The target is a PAS/PAC sensor hybrid histidine kinase from Burkholderiales.

Target sequence: MNTTAEAGGGAAAGRRILLVDDSVDAALALSMLLEAFGHRVRTEHDGTRALACIDEFKPDVVVLDIGLPGMSGFDVAREMRKRDVTKHALLLALTGWGSDADRQEARDAGFDHHLTKPVTIADLEALLK

Starting antibody Fv, with heavy (HC) and light (LC) chains each numbered sequentially: VH: EVQLVQSGAEVKKPGSSVKVSCKASGGSLSKLIISWVRQAPGQGLEWMGAIIPKVEKANYAQKFQGRVTITADESTSTAYMELSSLRSEDTAVYYCARLNIRHLTFDYWGQGTLVTVSS VL: NFMLTQPHSVSESPGKTVTISCTRSSGSIRRQYVQWYQQRPGSAPTTVIYVNSKRPSGVPDRFSGSIDSSSNSASLTISGLKTEDEADYYCQSLGNNIIESVFGGGTKLTVL

This is the structural model for those sequences.
């Protein structure tokens, strides 16, 4: 009778999600929702801090605003594709309004999907199945 | 089980302010997200704003921006909503409600506070 | 911003089935989960459906929720109508973040 999948079940366990968005309020709100839905979430607000945490956090999924101040989200994605820990992670681009050039650069940088802000829990859950 | 108890009914003159309280029991206010929702007589539910007491972050509906202030006092487990520059169309029942973030629903509601604005 | 539009009223006989729609004005209905509330006169609302189709403990299984991408709407369906089901019903979704909410305009259900 003991099917305590919560004790370490990978299939029932959520994902490790690194959320990178310079809007602190938006990141907080989405992080709380994702954790309530069973995911483990780390938030960062710029690309440098995002890259600094990946060896410790080891994200399965990275949700990354391409319009970050300083280091661009495109450059962050390119770097993550070079590093073993994030090379195969699901990379999701967040865009406000994507030009054709931005969408092409996201594909070239190695993003798997793009999402239009504001990002919703339903959008993310559909992609994380 | 969380219970939300609101302050009593008020009668206010136009141009004045009202401050409604919402006391939480059965749990810590710091673990709650409290919304304020009003309902004018015969009308639907209207979201006014909310607070995340843990980080003291409030957000407001655009319609009420500049007139509403939502605060929380963790020492008394009480949230407050203050609406200023009252008009007759602000006559309504004002509810506080807890957002359950696992279910995305308002699962506990206060009993409501009738605010009547009349000259 | 988006709006959620509901019919003003619906009516149906006891024992029959009624469906109340909730249509999203912009963006896909699938972008946010939809909740449904029942409100009787003089009382605060109570949840009957959450996360599109789930029921809280104590809500009868004759209440069901669904979404339809083609009409960009959610629906609350109540089968086996009882006179006690006569109430106002509201749909709701989160807005741009966790603490923002959008309510539909409400639907008065009359059981004749």
């Amino acid at each position: 009778m003991n099917t305590t999948a919560e004790a370490g079940g990978g299939a029932a366990a959520g994902r490790r999600i690194l959320l990178v968005d310079d809007s602190v309020d938006a990141a907080l709100a989405l992080s709380m929702l994702l954790e309530a839905f069973g995911h483990r979430v780390r938030t960062e607000h710029d690309g440098t801090r995002a890259l600094a945490c990946i060896d410790e956090f080891k994200p399965d999924v990275v949700v990354l605003d391409i319009g970050l101040p300083g280091m661009s989200g495109f450059d962050v994605a390119r770097e993550m594709r070079k590093r073993d820990v994030t090379k195969h992670a699901l990379l999701l681009a967040l865009t406000g309004w994507g030009s054709d050039a931005d969408r092409q650069e996201a594909r070239d940088a190695g993003f798997d999907h793009h999402l239009t802000k504001p990002v919703t829990i339903a959008d993310l859950e559909a992609l994380l199945k | 089980e969380v219970q939300l108890v609101q302050s009593g009914a008020e009668v206010k003159k136009p141009g004045s302010s009202v401050k409604v309280s919402c006391k939480a029991s059965g749990g810590s206010l710091s673990k709650l997200i409290i919304s304020w929702v009003r309902q004018a007589p015969g009308q639907g539910l209207e979201w006014m704003g909310a607070i995340i007491p843990k980080v003291e972050k409030a957000n407001y509906a655009q319609k009420f921006q500049g007139r509403v202030t939502i605060t929380a006092d963790e020492s008394t487990s009480t949230a407050y909503m203050e609406l200023s520059s009252l008009r007759s169309e602000d006559t309504a029942v004002y509810y506080c409600a807890r957002l359950n973030i696992r279910h995305l629903t308002f699962d506990y509601w206060g009993q409501g506070t009738l605010v009547t604005v009349s000259s | 911003n988006f709006m959620l539009t509901q019919p003003h009223s619906v009516s149906e006989s006891p024992g029959k089935t009624v469906t109340i729609s909730c249509t999203r004005s912009s963006g896909s209905i699938r972008r946010q989960y939809v909740q449904w509330y029942q409100q009787r006169p003089g009382s605060a609302p109570t949840t009957v459906i959450y996360v599109n189709s789930k029921r809280p403990s104590g809500v009868p299984d004759r209440f069901s929720g669904s979404i339809d991408s083609s009409s960009n709407s959610a629906s609350l369906t109540i089968s086996g109508l009882k006179t006690e089901d006569e109430a106002d019903y509201y749909c709701q979704s989160l807005g741009n973040n966790i603490i923002e909410s959008v309510f539909g305009g409400g639907t008065k259900l009359t059981v004749l």

Every structure and outcome here is a computed view of the interface, not a laboratory measurement.

The predicted effect of methionine in place of LC Tyr33 is that binding gets much weaker. In the starting design, which serves as the baseline, the tyrosine lies against target Phe37, Ile121 and Ala122. The variant has no reliable pose. Methionine is hydrophobic, but a flexible chain may be a poor substitute for a broad, rigid ring on this patch.

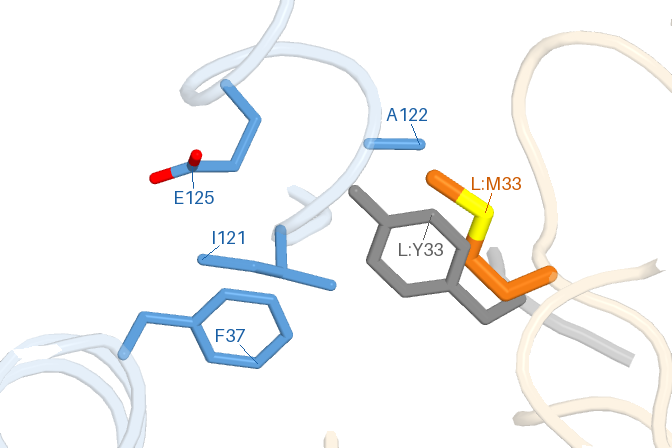
Methionine in place of LC Tyr33 near target Phe37, Ile121 and Ala122, with the old side chain gray, the new one orange and target residues blue. Here and below, any dashes link polar atoms that lie close in one sampled model; the discussion ignores those that don't recur across predictions.

For the variant with tyrosine in place of HC Arg102, the predicted verdict is a badly impaired binder. The arginine rests on target Ala36, and with tyrosine the antibody cannot be placed with confidence. That modest contact does not explain so large a loss.

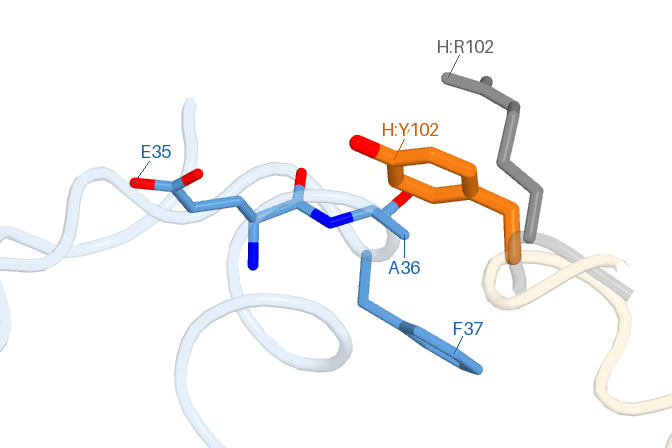
Tyrosine in place of HC Arg102, overlaid on the earlier pose, with target Glu35, Ala36 and Phe37.

Threonine in place of LC Arg31 is flagged for a large predicted affinity loss. The arginine hydrogen-bonds to the backbone of target Thr116 and Pro118 and forms a salt bridge with target Asp123, while its own backbone bonds to target Thr120. No dependable pose emerges with threonine, which lacks the charge and probably the reach for those side-chain interactions.

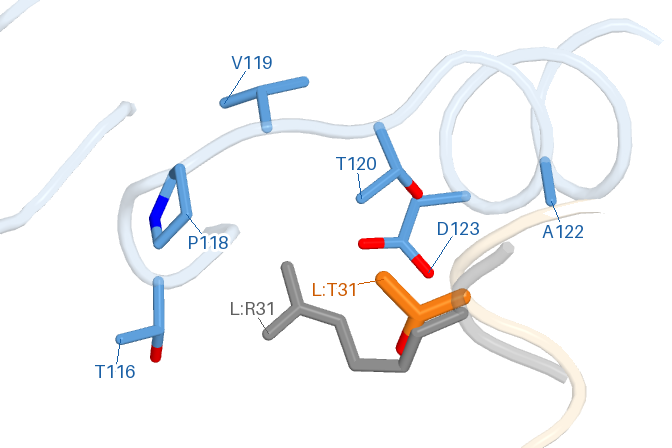
Threonine in place of LC Arg31, overlaid on the earlier pose, with target Thr116, Pro118, Thr120 and Asp123.

With tyrosine in place of LC Arg31, binding is expected to get much weaker. Again the pose is uncertain. Tyrosine is longer than threonine and can donate a hydrogen bond, but it cannot form a salt bridge with target Asp123, so size and polarity alone seem insufficient.

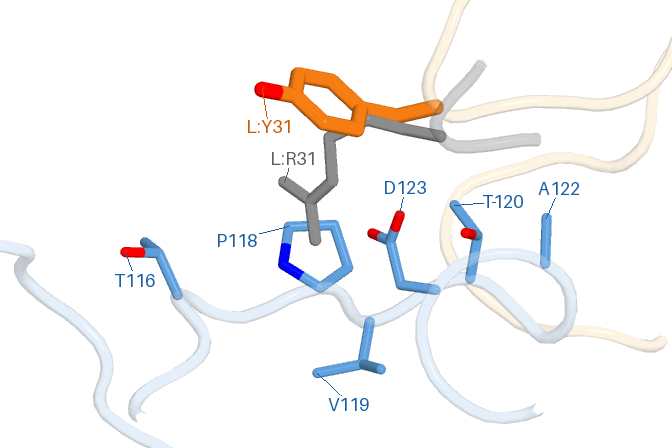
Tyrosine in place of LC Arg31, near target Thr116, Pro118, Thr120 and Asp123.

The variant with phenylalanine in place of LC Gln32 is modelled as an impaired binder. Either side chain sits against target Thr120, but elsewhere HC Leu104 loses its contact with target Phe37. The ring gains no new partner and may disturb the fit across the interface.

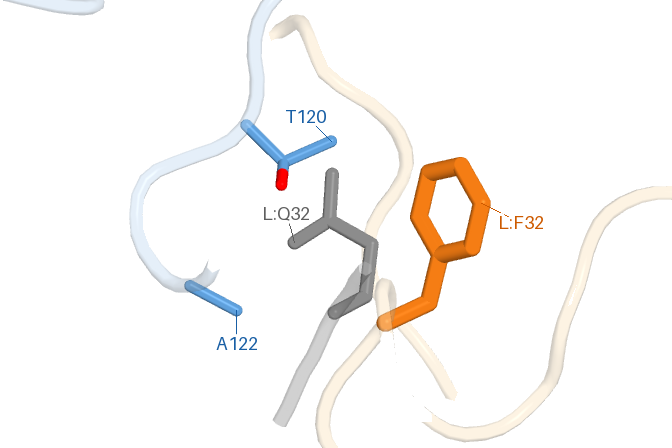
Phenylalanine in place of LC Gln32, beside target Thr120 and Ala122.

Glutamine in place of LC Ile98 is flagged for a predicted affinity gain. In the third LC binding loop, the isoleucine touches target Ala29 and Leu33. Glutamine keeps target Leu33, adds target Thr120 and hydrogen-bonds to the backbone of target Val119 and Ile121, while neighboring LC Ile99 picks up target Ala29. An amide can both donate and accept hydrogen bonds, which plausibly suits exposed backbone beside a hydrophobic patch. This variant becomes the baseline.

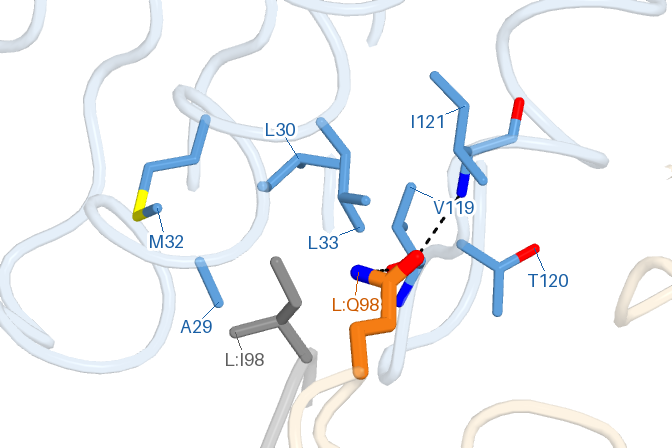
Glutamine in place of LC Ile98, among target Ala29, Leu33, Val119, Thr120 and Ile121.

The effect of combining phenylalanine in place of HC Leu104, asparagine in place of LC Arg31 and histidine in place of LC Gln98 is predicted to be much weaker binding. In the baseline these positions respectively touch target Phe37, pair with target Asp123 and bond to the backbone of target Val119 and Ile121. The variant has no trustworthy pose, and with all of these interactions at risk together, no single substitution can be blamed.

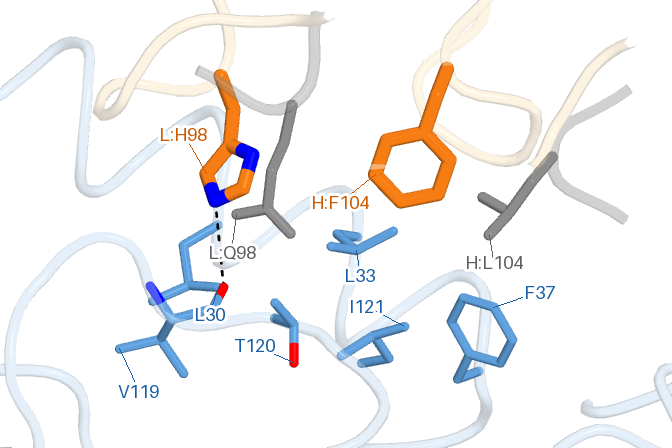
Histidine in place of LC Gln98 and phenylalanine in place of HC Leu104, with target Leu33, Phe37, Val119 and Ile121.

For lysine in place of HC Arg102 together with tyrosine in place of HC Leu104, the computed verdict is a severely impaired binder. The original residues, both in the third HC binding loop, meet target Ala36 and Phe37; the variant's placement is unresolved. Lysine preserves the positive charge, so the trouble may lie in losing arginine's shape, in tyrosine's bulk, or in both.

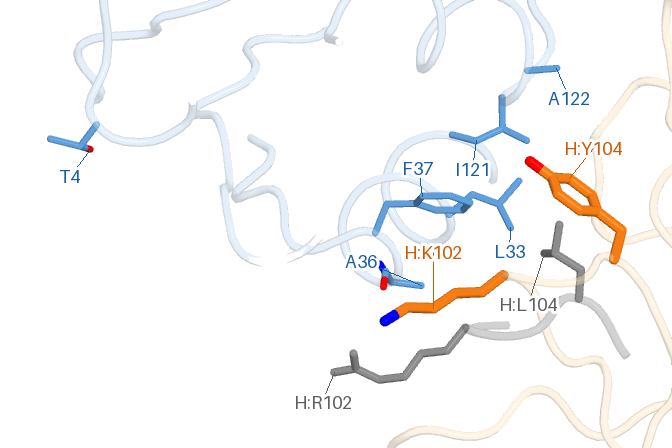
Tyrosine in place of HC Leu104 and lysine in place of HC Arg102, near target Leu33, Ala36 and Phe37.

Leucine in place of LC Gln98 draws a flag for a predicted loss of affinity. Leucine nestles against target Ala29, Leu30 and Leu33, but gives up the hydrogen bonds to target Val119 and Ile121. Both isoleucine and leucine fare worse than glutamine here, suggesting that those backbone bonds are worth more than extra hydrophobic contact.

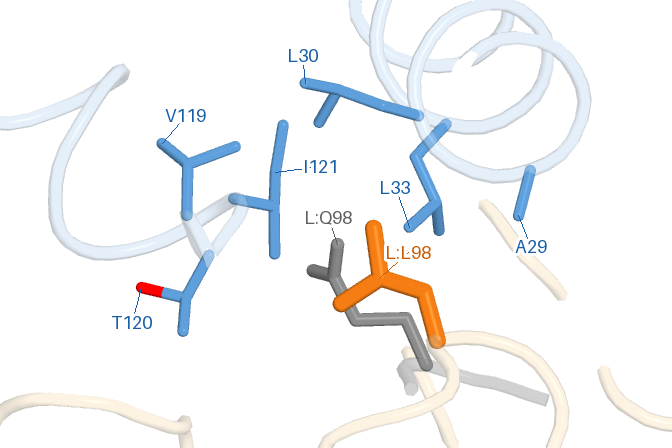
Leucine in place of LC Gln98, with target Ala29, Leu30, Leu33, Val119 and Ile121.

With phenylalanine in place of HC Ile52 and tryptophan in place of HC Val55, binding is expected to get stronger. Both lie in the second HC binding loop. Phenylalanine keeps the isoleucine's contact with target Met32, and where valine only grazes target Leu28, tryptophan lies against target Leu28 and Ala29. Larger rings probably cover this hydrophobic helix face more fully, although the pose also shifts and neither substitution is tested alone. Both enter the baseline.

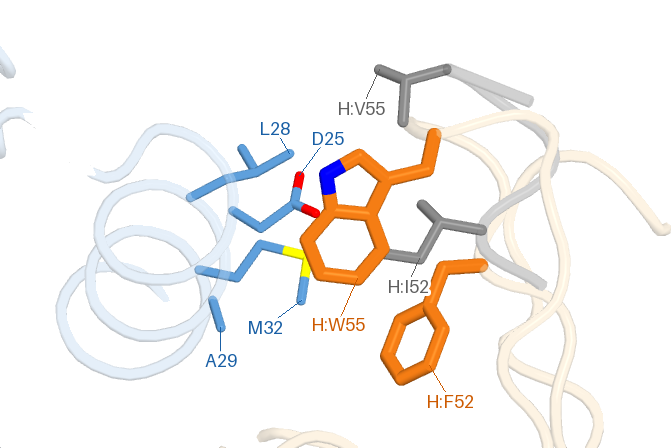
Tryptophan in place of HC Val55 and phenylalanine in place of HC Ile52, near target Leu28, Ala29 and Met32.

The variant with methionine in place of HC Ile101, lysine in place of LC Arg31 and leucine in place of LC Ile99 is modelled as an improved binder. Methionine retains target Met32 and Leu33 but not target Ala36, against which HC Arg102 also stops packing. Lysine preserves the hydrogen bonds to target Pro118 and Thr120 and the salt bridge to target Asp123, and leucine stays on target Ala29. The contacts do not explain the gain or single out its source. All three substitutions are carried into the baseline.

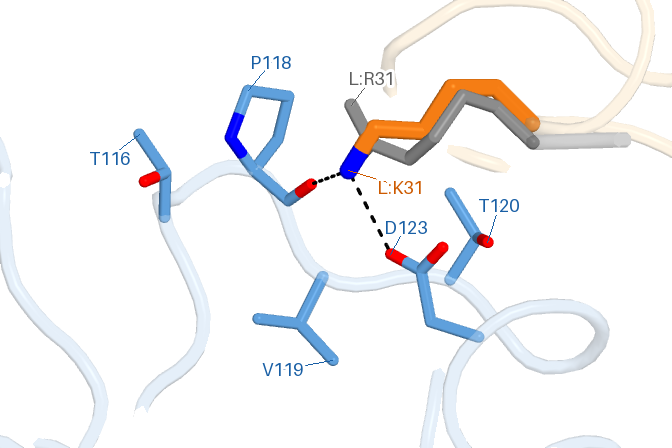
Lysine in place of LC Arg31, near target Pro118, Thr120 and Asp123.

Proline in place of LC Tyr33 is flagged for a steep drop in predicted affinity. It touches only target Ala122, giving up the tyrosine's contacts with target Phe37 and Ile121. Proline may also strain the loop, but together with the earlier methionine result, this suggests that the patch needs tyrosine's broad side chain.

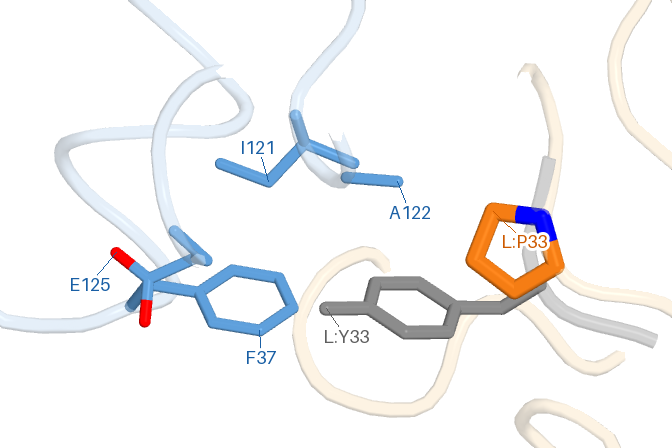
Proline in place of LC Tyr33, with target Phe37, Ile121 and Ala122.

The expected effect of serine in place of LC Lys31 is that binding gets weaker. The bond from the binder's backbone to target Thr120 survives, since it needs no particular side chain. The hydrogen bond to target Pro118 disappears, as do the packing and salt bridge with target Asp123. Made alone, this substitution supports the inference that a long, positive side chain matters here.

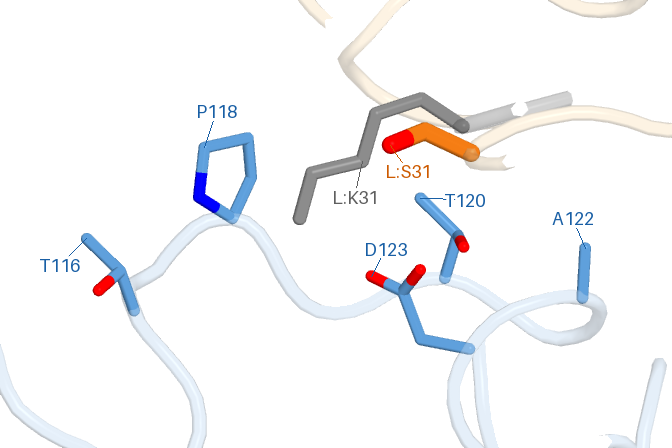
Serine in place of LC Lys31, near target Pro118, Thr120 and Asp123.

For glutamate in place of HC Met101 along with serine in place of LC Lys31, the predicted verdict is a greatly impaired binder. The antibody adopts a different pose. Glutamate loses target Met32, touches target Leu33, Thr120 and Ile121, and bonds to the backbone of that isoleucine, while serine holds no stable contact. Serine alone costs less, so the added harm plausibly comes from putting a negative charge on a hydrophobic surface. A new hydrogen bond need not mean a better interface.

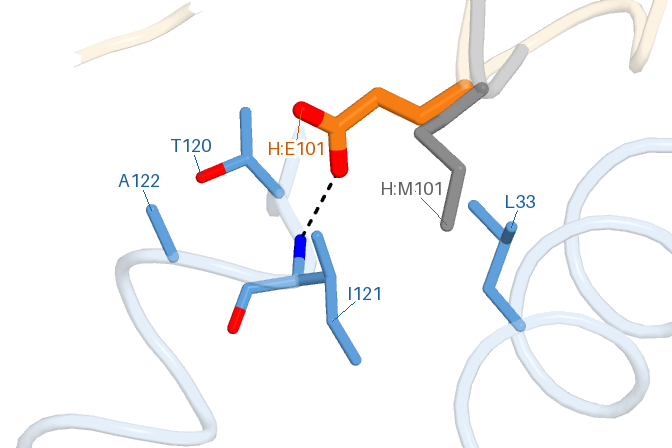
Glutamate in place of HC Met101, with the old binder overlaid on the new pose, near target Leu33, Thr120 and Ile121.

Leucine in place of HC Met101, phenylalanine in place of LC Gln32 and serine in place of LC Tyr33 are jointly flagged for a large predicted affinity loss. Leucine keeps target Met32 and Leu33 and adds target Ala36, and phenylalanine stays on target Thr120, but serine holds none of the tyrosine's contacts. HC Leu104 also leaves target Phe37, and LC Leu94 leaves target Leu33. New contacts from HC Arg102 to target Phe37 and from LC Leu99 to target Asp25 do not compensate. Earlier variants make both LC substitutions suspects, though their shares cannot be separated.

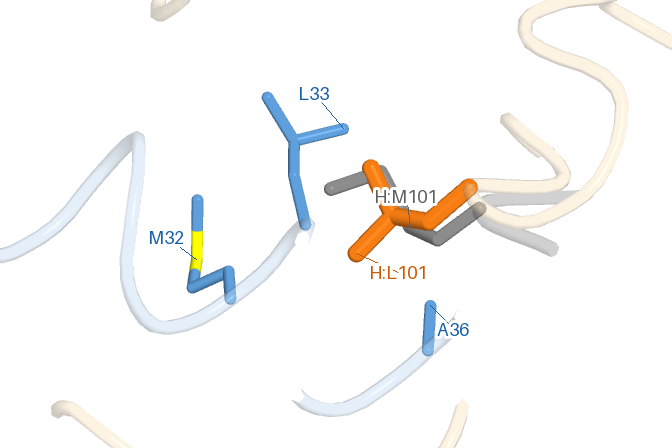
Leucine in place of HC Met101, beside target Met32, Leu33 and Ala36.

With valine in place of HC Trp55, glutamate in place of LC Arg30 and alanine in place of LC Lys31, binding is expected to get weaker. In this baseline the tryptophan covers target Leu28 and Met32, whereas valine reaches only the former. Alanine keeps just the backbone bond to target Thr120, and LC residue 30 merely brushes target Ala122 either way. The reduced helix coverage and the missing lysine interactions are both plausible causes.

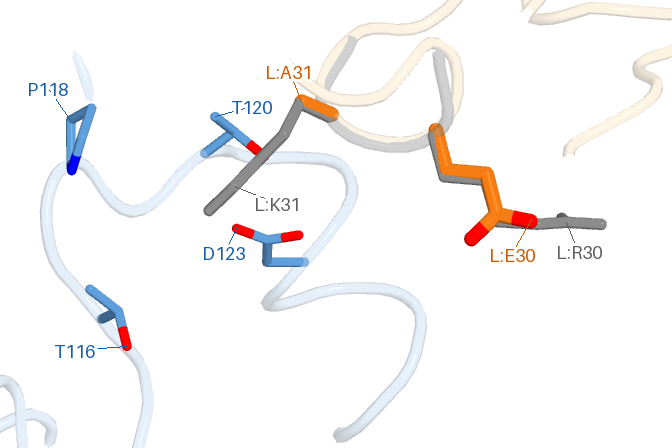
Alanine in place of LC Lys31 and glutamate in place of LC Arg30, with target Pro118, Thr120 and Asp123.

The variant with serine in place of LC Arg30 is modelled as a roughly equivalent binder, and the baseline is kept. Both residues make only glancing contact with target Ala122. Unlike its neighbor LC Lys31, this arginine has no salt bridge to the target, which may be why its charge is dispensable.

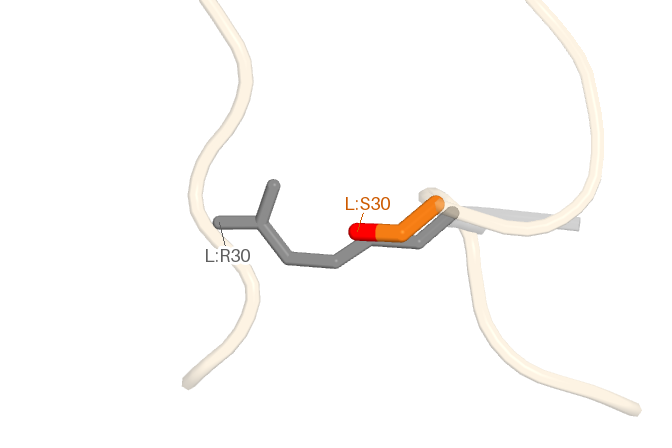
Serine in place of LC Arg30, with no target residue near enough to be drawn.

The best design overall carries HC Phe52, Trp55 and Met101 with LC Lys31, Gln98 and Leu99. It is predicted to bind far better than the starting antibody, and its interface is modelled with confidence.

Final sequence: VH: EVQLVQSGAEVKKPGSSVKVSCKASGGSLSKLIISWVRQAPGQGLEWMGAIFPKWEKANYAQKFQGRVTITADESTSTAYMELSSLRSEDTAVYYCARLNMRHLTFDYWGQGTLVTVSS VL: NFMLTQPHSVSESPGKTVTISCTRSSGSIRKQYVQWYQQRPGSAPTTVIYVNSKRPSGVPDRFSGSIDSSSNSASLTISGLKTEDEADYYCQSLGNNQLESVFGGGTKLTVL

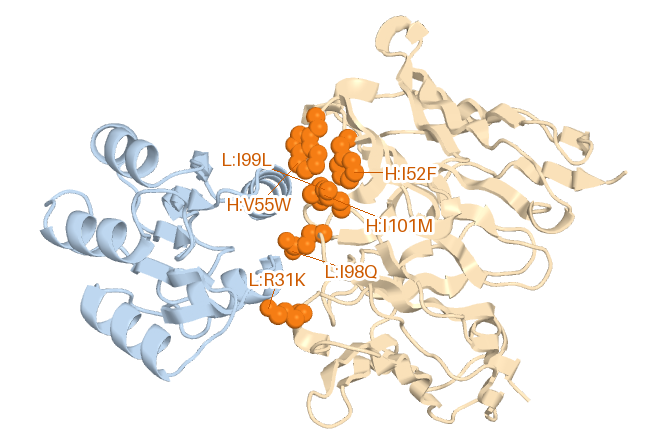
The whole final complex, with the target pale blue, the binder pale orange and side chains that differ from the start as orange spheres.

On the target helix spanning Leu28 to Phe37, the predictions favor hydrophobic cover. Aromatic HC Phe52 and Trp55 together cover target Leu28 and Met32, HC Met101 lies on target Met32 and Leu33, and LC Leu94 and Leu99 meet target Leu33 and Ala29 respectively. The substitutions among these arrive in groups, so their individual worth is uncertain. HC Leu104 rests on target Phe37, and LC Tyr33 spans target Phe37, Ile121 and Ala122, apparently relying on its ring.

Around that surface, the predictions favor well-placed polar groups: glutamine at LC position 98 for the backbone of target Val119 and Ile121, and lysine or arginine at LC position 31 for target Asp123 and the backbone of target Pro118. HC Arg102, which bonds to the backbone of target Ala36 in the final model, is best retained. HC Lys57 pairs with target Asp25, though no variant tests it, and LC position 30 tolerates serine.

The predictions disfavor removing the ring of LC Tyr33, an uncharged residue at LC position 31, an aliphatic one at LC position 98, phenylalanine at LC position 32 and tyrosine at HC position 102. On the evidence of combined substitutions only, they also argue against a negative charge at HC position 101 and aromatic bulk at HC position 104.